Student: What surface does this minibinder cover on its target, a GxxExxY protein from an unclassified Pedobacter?

The target sequence is MLESAYEAVLVHVLTENGLDVKRQVVLPIIFGGIELNAGYRLDLLINDLVIIEIKSVEIIAPVHHNQLLTYLKLSGVKQGILVNFNTANIIDSIYREANGL

The starting binder is MSLLKEALLDLIDDVFELALDAVDDIMQQVRQALSPFSGSGSSSHPSHPSPSSSSLLFLLEFLSFTKERLKARYRSFRKRQREARRRR

Computed backbone of the complex, before any changes:
């Protein structure tokens, strides 16, 4: 199943449980006081408090964790979840990340 | 029961927990910024709330409301999961 299909299912389930879900949230980069649209987008932002990044890879690698940490730092969001749906053991494919600025 | 459904339910539970933790953390930071004990950070020495203190108080009230709303939704989610487990 493609990442977009998993994203749609997750949005539906989270919304049905009373959570506020924003999809594909643009993440501006500020350089020298100028806002740049570098094409960074969060997969899901829940109640403006939690980022969810969705992957469909065989193995989660440090680069995936670093990507989520970068998004937490740039957005100012303190909590994130990295979830990988393309694995035989889905339960072990949910990772929490936290970062305070 | 499929492993996907179990993973989605665990994810929902994690999202609630992390959202509540985030609200609590932000509230703690706001309370610390309002505290006179830690609050010699401004040499403006207000005996009255400054404009930034008024903004922080409004933020704290908003976060408290958000926390209670999230707690109510989480209780409802947990209740539905307990009821679903009884239906075998």

Tutor: A largely hydrophobic patch of helices and strands, bordered by positive charges. The binder's first helix lies along it, and its second touches the rim. All structures and outcomes here are computed predictions, not laboratory measurements. Each round starts from the incumbent, the best design so far, and is judged against it.

Student: Would E17S with L70W make the binder better?

Tutor: Probably not; it looks worse. The first helix gives up E17's salt bridge to target R96, while second-helix L70, which grazes target L19, N47 and L49, becomes much bulkier. No reliable pose emerges, and either replacement could be responsible.

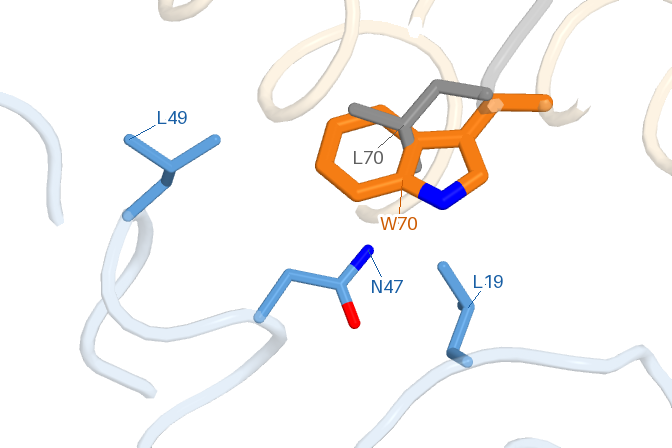
L70W beside target L19, N47 and L49, with the old side chain gray, the new one orange and target residues blue. Dashes in these pictures mark polar contacts in a single prediction; the text counts only contacts that most of the models share.

Student: Would the L8Y and V15F variant outcompete the incumbent?

Tutor: No, it is predicted to lose. On the first helix, L8 rests against target F85, and V15 against target L19 and I46. Aromatic rings may crowd these sites, but the variant's placement is too uncertain to tell.

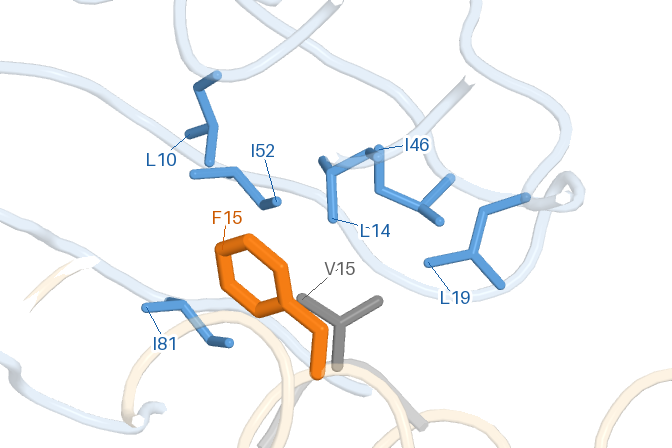
V15F among target L14, L19, I46 and I52.

Student: Is the L8M variant a tighter or a looser binder?

Tutor: Neither; predicted affinity is about the same. Flexible methionine keeps target F85 and also reaches target Y6, V9 and L10, while binder V15 loses target L19, perhaps offsetting that. Leucine stays.

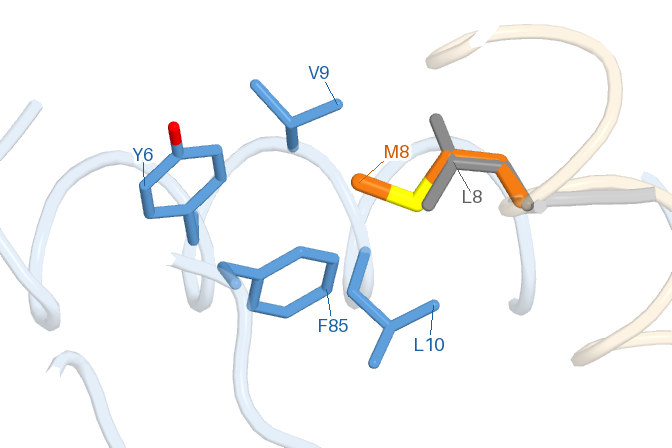
L8M with target Y6, V9, L10 and F85.

Student: What's the verdict on L11T with R73A?

Tutor: Unfavorable: weaker predicted binding, with no dependable pose. First-helix L11 nestles among target L10, I81 and I94, and second-helix R73 leans on target G18. Small, polar threonine probably suits that greasy cluster poorly, though alanine may contribute.

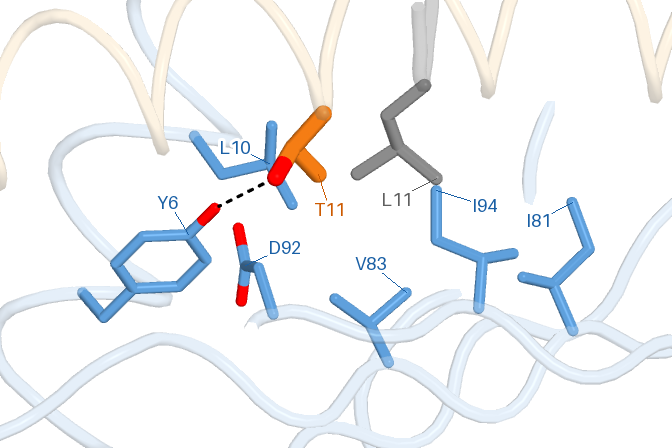
L11T near target L10, I81, V83 and I94.

Student: What happens to binding with L11I and I12F?

Tutor: It is expected to fall. Isoleucine reshapes the side chain in that same cluster, while phenylalanine enlarges its neighbor, which had fitted against target V13 and N17. The variant cannot be placed confidently, so the cause is unclear.

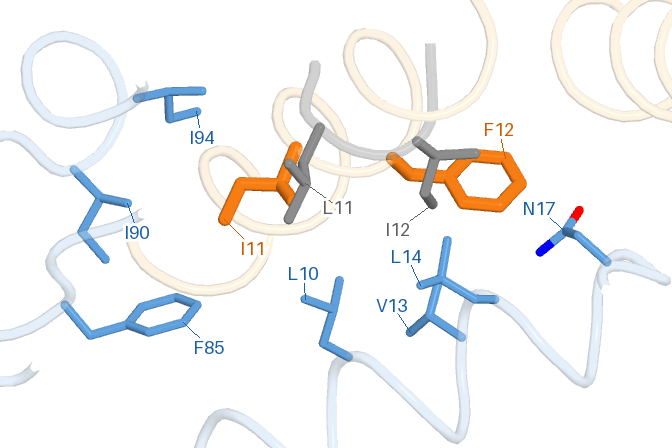
L11I and I12F with target L10, V13, N17 and I94.

Student: By your best estimate, does I12W strengthen, weaken or preserve binding?

Tutor: It weakens predicted binding. The new contacts are uncertain, but this lone replacement suggests that the space by target V13 and N17 is too tight for a ring, which would fit the I12F result too.

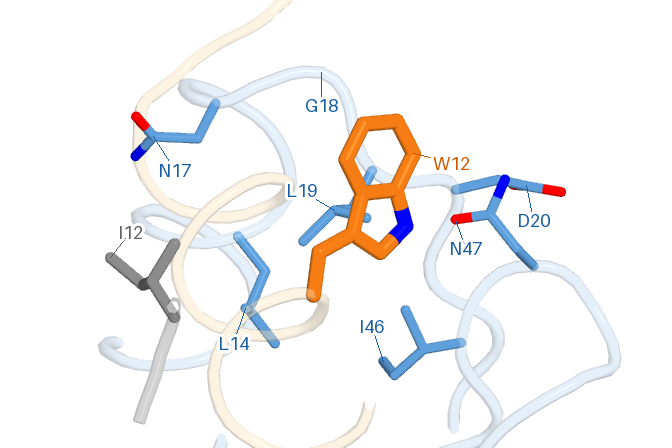
I12W laid onto the earlier pose, near target L14, N17 and L19.

Student: Would L70A with F77Y make the binder better?

Tutor: Probably not; the prediction is worse, without a trustworthy pose. These second-helix residues only brush the target, L70 around target L49 and F77 at target N17. Such light contacts don't explain the loss.

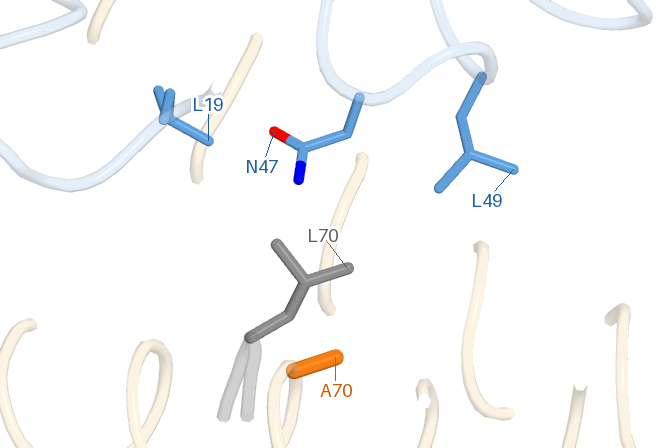
L70A laid onto the earlier pose, beside target L19, N47 and L49.

Student: Would L59K outcompete the incumbent?

Tutor: Yes, by a wide predicted margin, and it becomes the incumbent. Neither leucine nor lysine at this second-helix position touches the target steadily, so contacts offer no explanation. Perhaps a charge suits solvent exposure there or favors a useful arrangement of the helices.

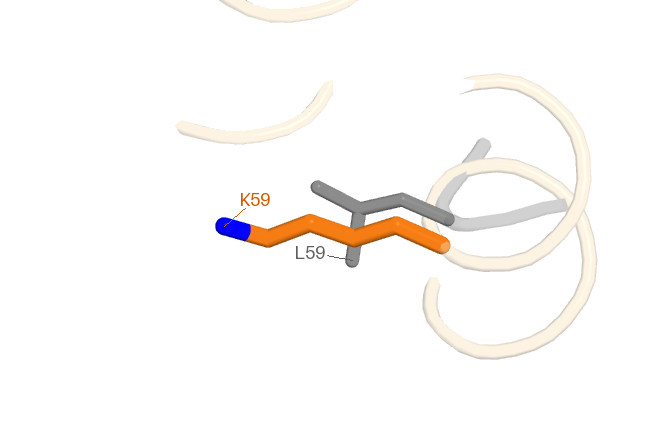
L59K, with no target residue close enough to draw.

Student: Is the L11I and R73N variant tighter or looser?

Tutor: Tighter, as modelled, and both replacements carry forward. I11 stays hydrophobic, keeping target L10 and I94 while trading target I81 for V83. N73 hydrogen-bonds to the backbone of target G18, as arginine does in the L59K design. Binder L8, V15 and F16 gain target V9, L14 and N17 respectively. The first helix may sit more snugly, but neither replacement can take sole credit.

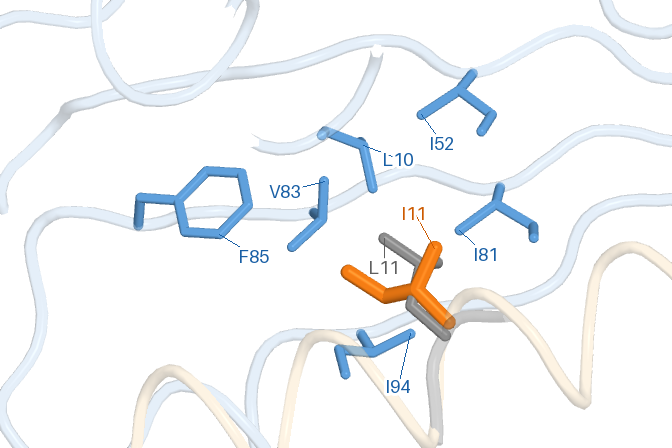
L11I among target L10, I81, V83 and I94.

Student: What's the verdict on L3Y with I12S?

Tutor: Unfavorable: far weaker predicted binding. L3, near the first helix's start, only skims target A88, whereas I12 presses on target V13 and N17. Neither new residue holds a steady contact, the binder shifts, and its V15 loses target L14. Losing isoleucine's nonpolar bulk seems the likelier cause, though it isn't isolated.

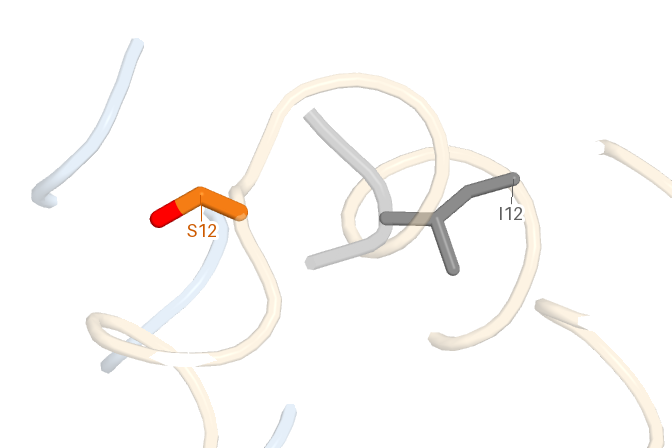
I12S, with the old binder laid onto the new pose and no target residue near enough to draw.

Student: What happens to binding with I26V?

Tutor: It is expected to stay put, so the incumbent stands. Far along the first helix, I26 just grazes target L49, and the shorter valine has no lasting contact. There is apparently little to lose.

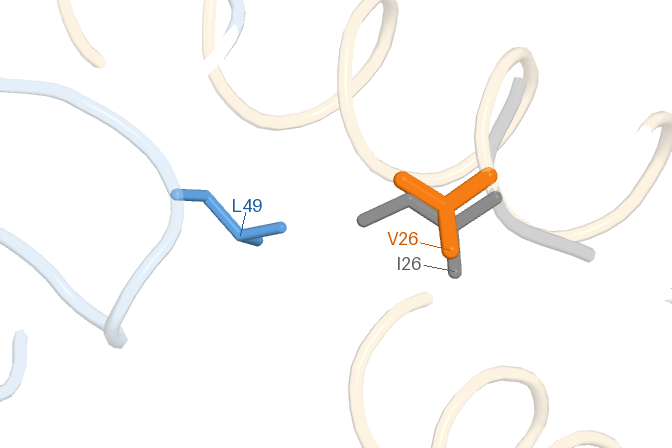
I26V beside target L49.

Student: Does D10R strengthen, weaken or preserve binding?

Tutor: Strengthens, by the computed estimate, and it joins the incumbent. Aspartate on the first helix hardly reaches target I91 and I94, but arginine lies against I94. Its long hydrocarbon stem can plausibly cover that nonpolar side chain while its charge stays in water.

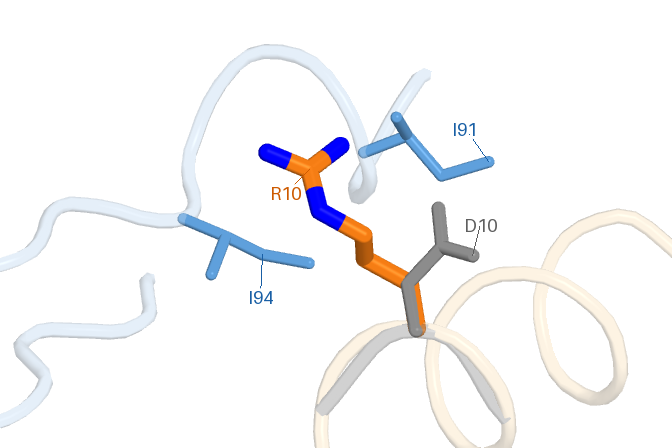
D10R with target I91 and I94.

Student: Would A7F with V15T make the binder better?

Tutor: Probably not; it looks unchanged, and neither is kept. First-helix position 7 trades target I90 for target N84, F85, S93 and I94. T15 retains target L14, L19 and I46 but loses target I52. Threonine's valine-like shape may make its polarity tolerable.

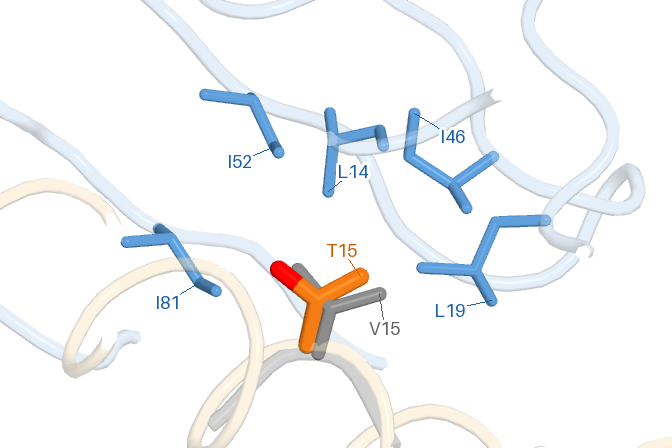
V15T among target L14, L19, I46 and I52.

Student: Would A7F alone outcompete the incumbent?

Tutor: Plausibly not; they are predicted to be evenly matched, so alanine stays. The ring again leaves target I90 and spreads over target N84, F85 and D92 to I94. However, binder E6 loses target I91, and binder D25 loses target K78. Local gains may be cancelled elsewhere.

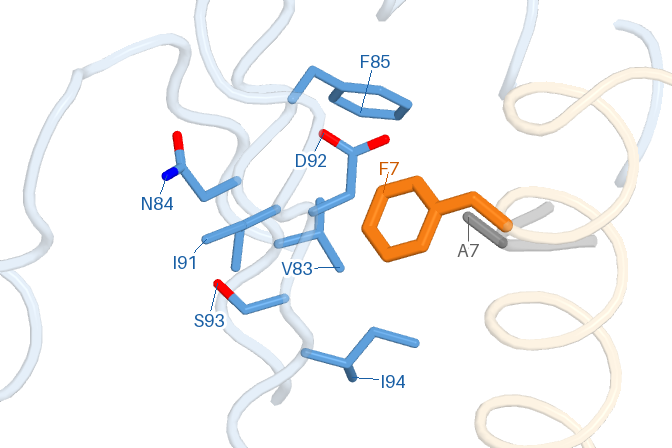
A7F near target N84, F85, D92, S93 and I94.

Student: With R10 now present, is I26V tighter or looser?

Tutor: Neither; modelled affinity roughly matches the incumbent's. Here I26 rests on target K78, while valine merely brushes target L49, and binder D25's salt bridge to target K78 disappears. This edge seems forgiving, and isoleucine remains.

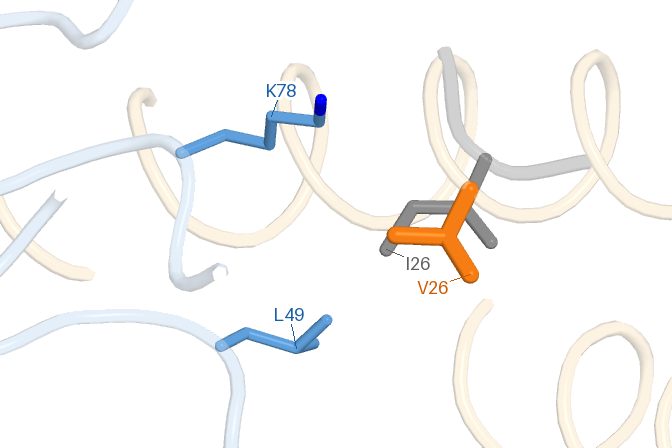
I26V with target L49 and K78.

Student: What's the verdict on D25S?

Tutor: Indifferent: no real predicted change, so it isn't adopted. Serine still touches target K78 but cannot form aspartate's salt bridge. That charge pair probably adds little, as is common where water competes for both partners.

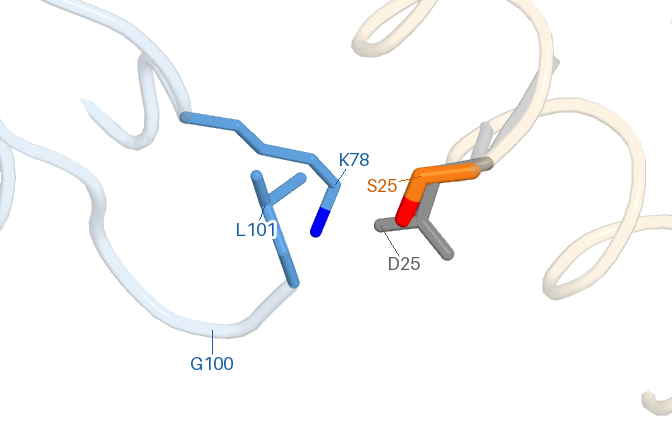
D25S near target K78, G100 and L101.

Student: What happens to binding with S47F?

Tutor: It is predicted to hold level, leaving the incumbent in place. This position lies in the binder's loop, where neither side chain engages the target consistently, so the ring presumably has nothing to grip.

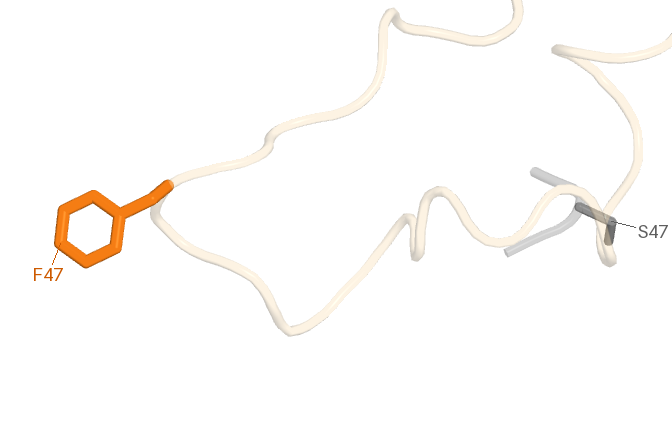
S47F, with the old binder laid onto the new pose and no target residue within drawing range.

Student: Do L3A and I11E together strengthen, weaken or preserve binding?

Tutor: They weaken it greatly in the prediction, leaving no credible pose. L3 has only a glancing contact with target A88, but I11 sits among target L10, V83 and I94. Burying a charge there is the likely problem, although the pairing prevents certainty.

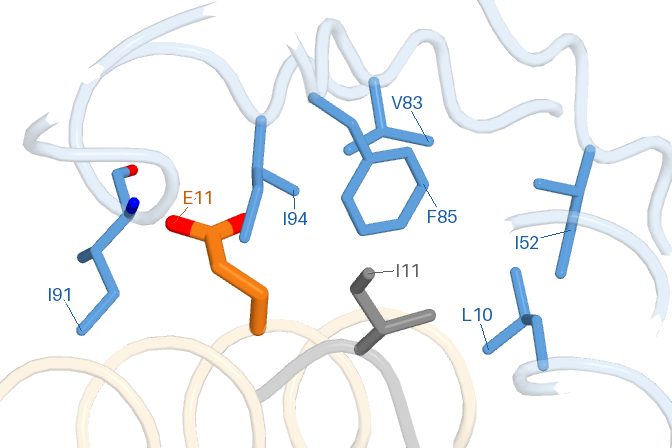
I11E laid onto the earlier pose, among target L10, V83 and I94.

Student: Would L18G with V23W make the binder better?

Tutor: Probably not; it looks worse. First-helix L18 lies across target Q79, I81 and R96, a surface glycine scarcely reaches, while position 23 only skims target L49 either way. Binder D14 and D25 lose salt bridges to target R96 and K78 respectively, though binder D21 gains one to R96. Glycine may both leave a gap and loosen the helix, but tryptophan could share the blame.

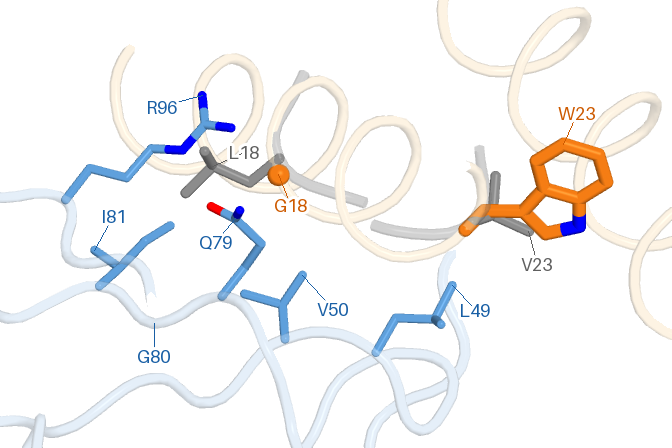
L18G and V23W with target L49, Q79, I81 and R96.

Student: Which design is best overall?

Tutor: The one carrying L59K, L11I, R73N and D10R, predicted to bind far better than the start, with a confidently modelled interface.

Its sequence is MSLLKEALLRIIDDVFELALDAVDDIMQQVRQALSPFSGSGSSSHPSHPSPSSSSLLFKLEFLSFTKERLKANYRSFRKRQREARRRR

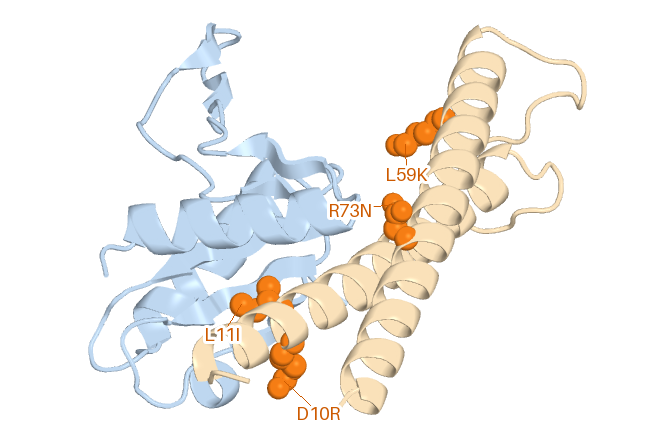
The final complex, with the target pale blue, the binder pale orange and the changed side chains as orange spheres.

Student: So what does this target want from a binder?

Tutor: The predictions favor a helix with a face of moderately sized hydrophobic residues. Binder L8 meets target V9, L10 and F85; I11 meets target L10, V83 and I94; I12 meets target V13 and N17; V15 meets target L14, L19, I46 and I52; and L18 meets target Q79, I81 and R96.

Around that face, they favor a long side chain at binder position 10, reaching target I94, and lysine at 59, away from the interface. The best design also pairs its acidic D14 and E17 with target R96, and hydrogen-bonds its N73 and R80 to target G18 and N17.

They argue against tryptophan at binder position 12. Paired replacements warn, less directly, against phenylalanine or serine there, polar or charged residues at 11, aromatics at 8 and 15 together, glycine at 18 and drastic size changes at 70. Extra contacts at 7 or 8 and trimming at 25 or 26 bring no predicted benefit.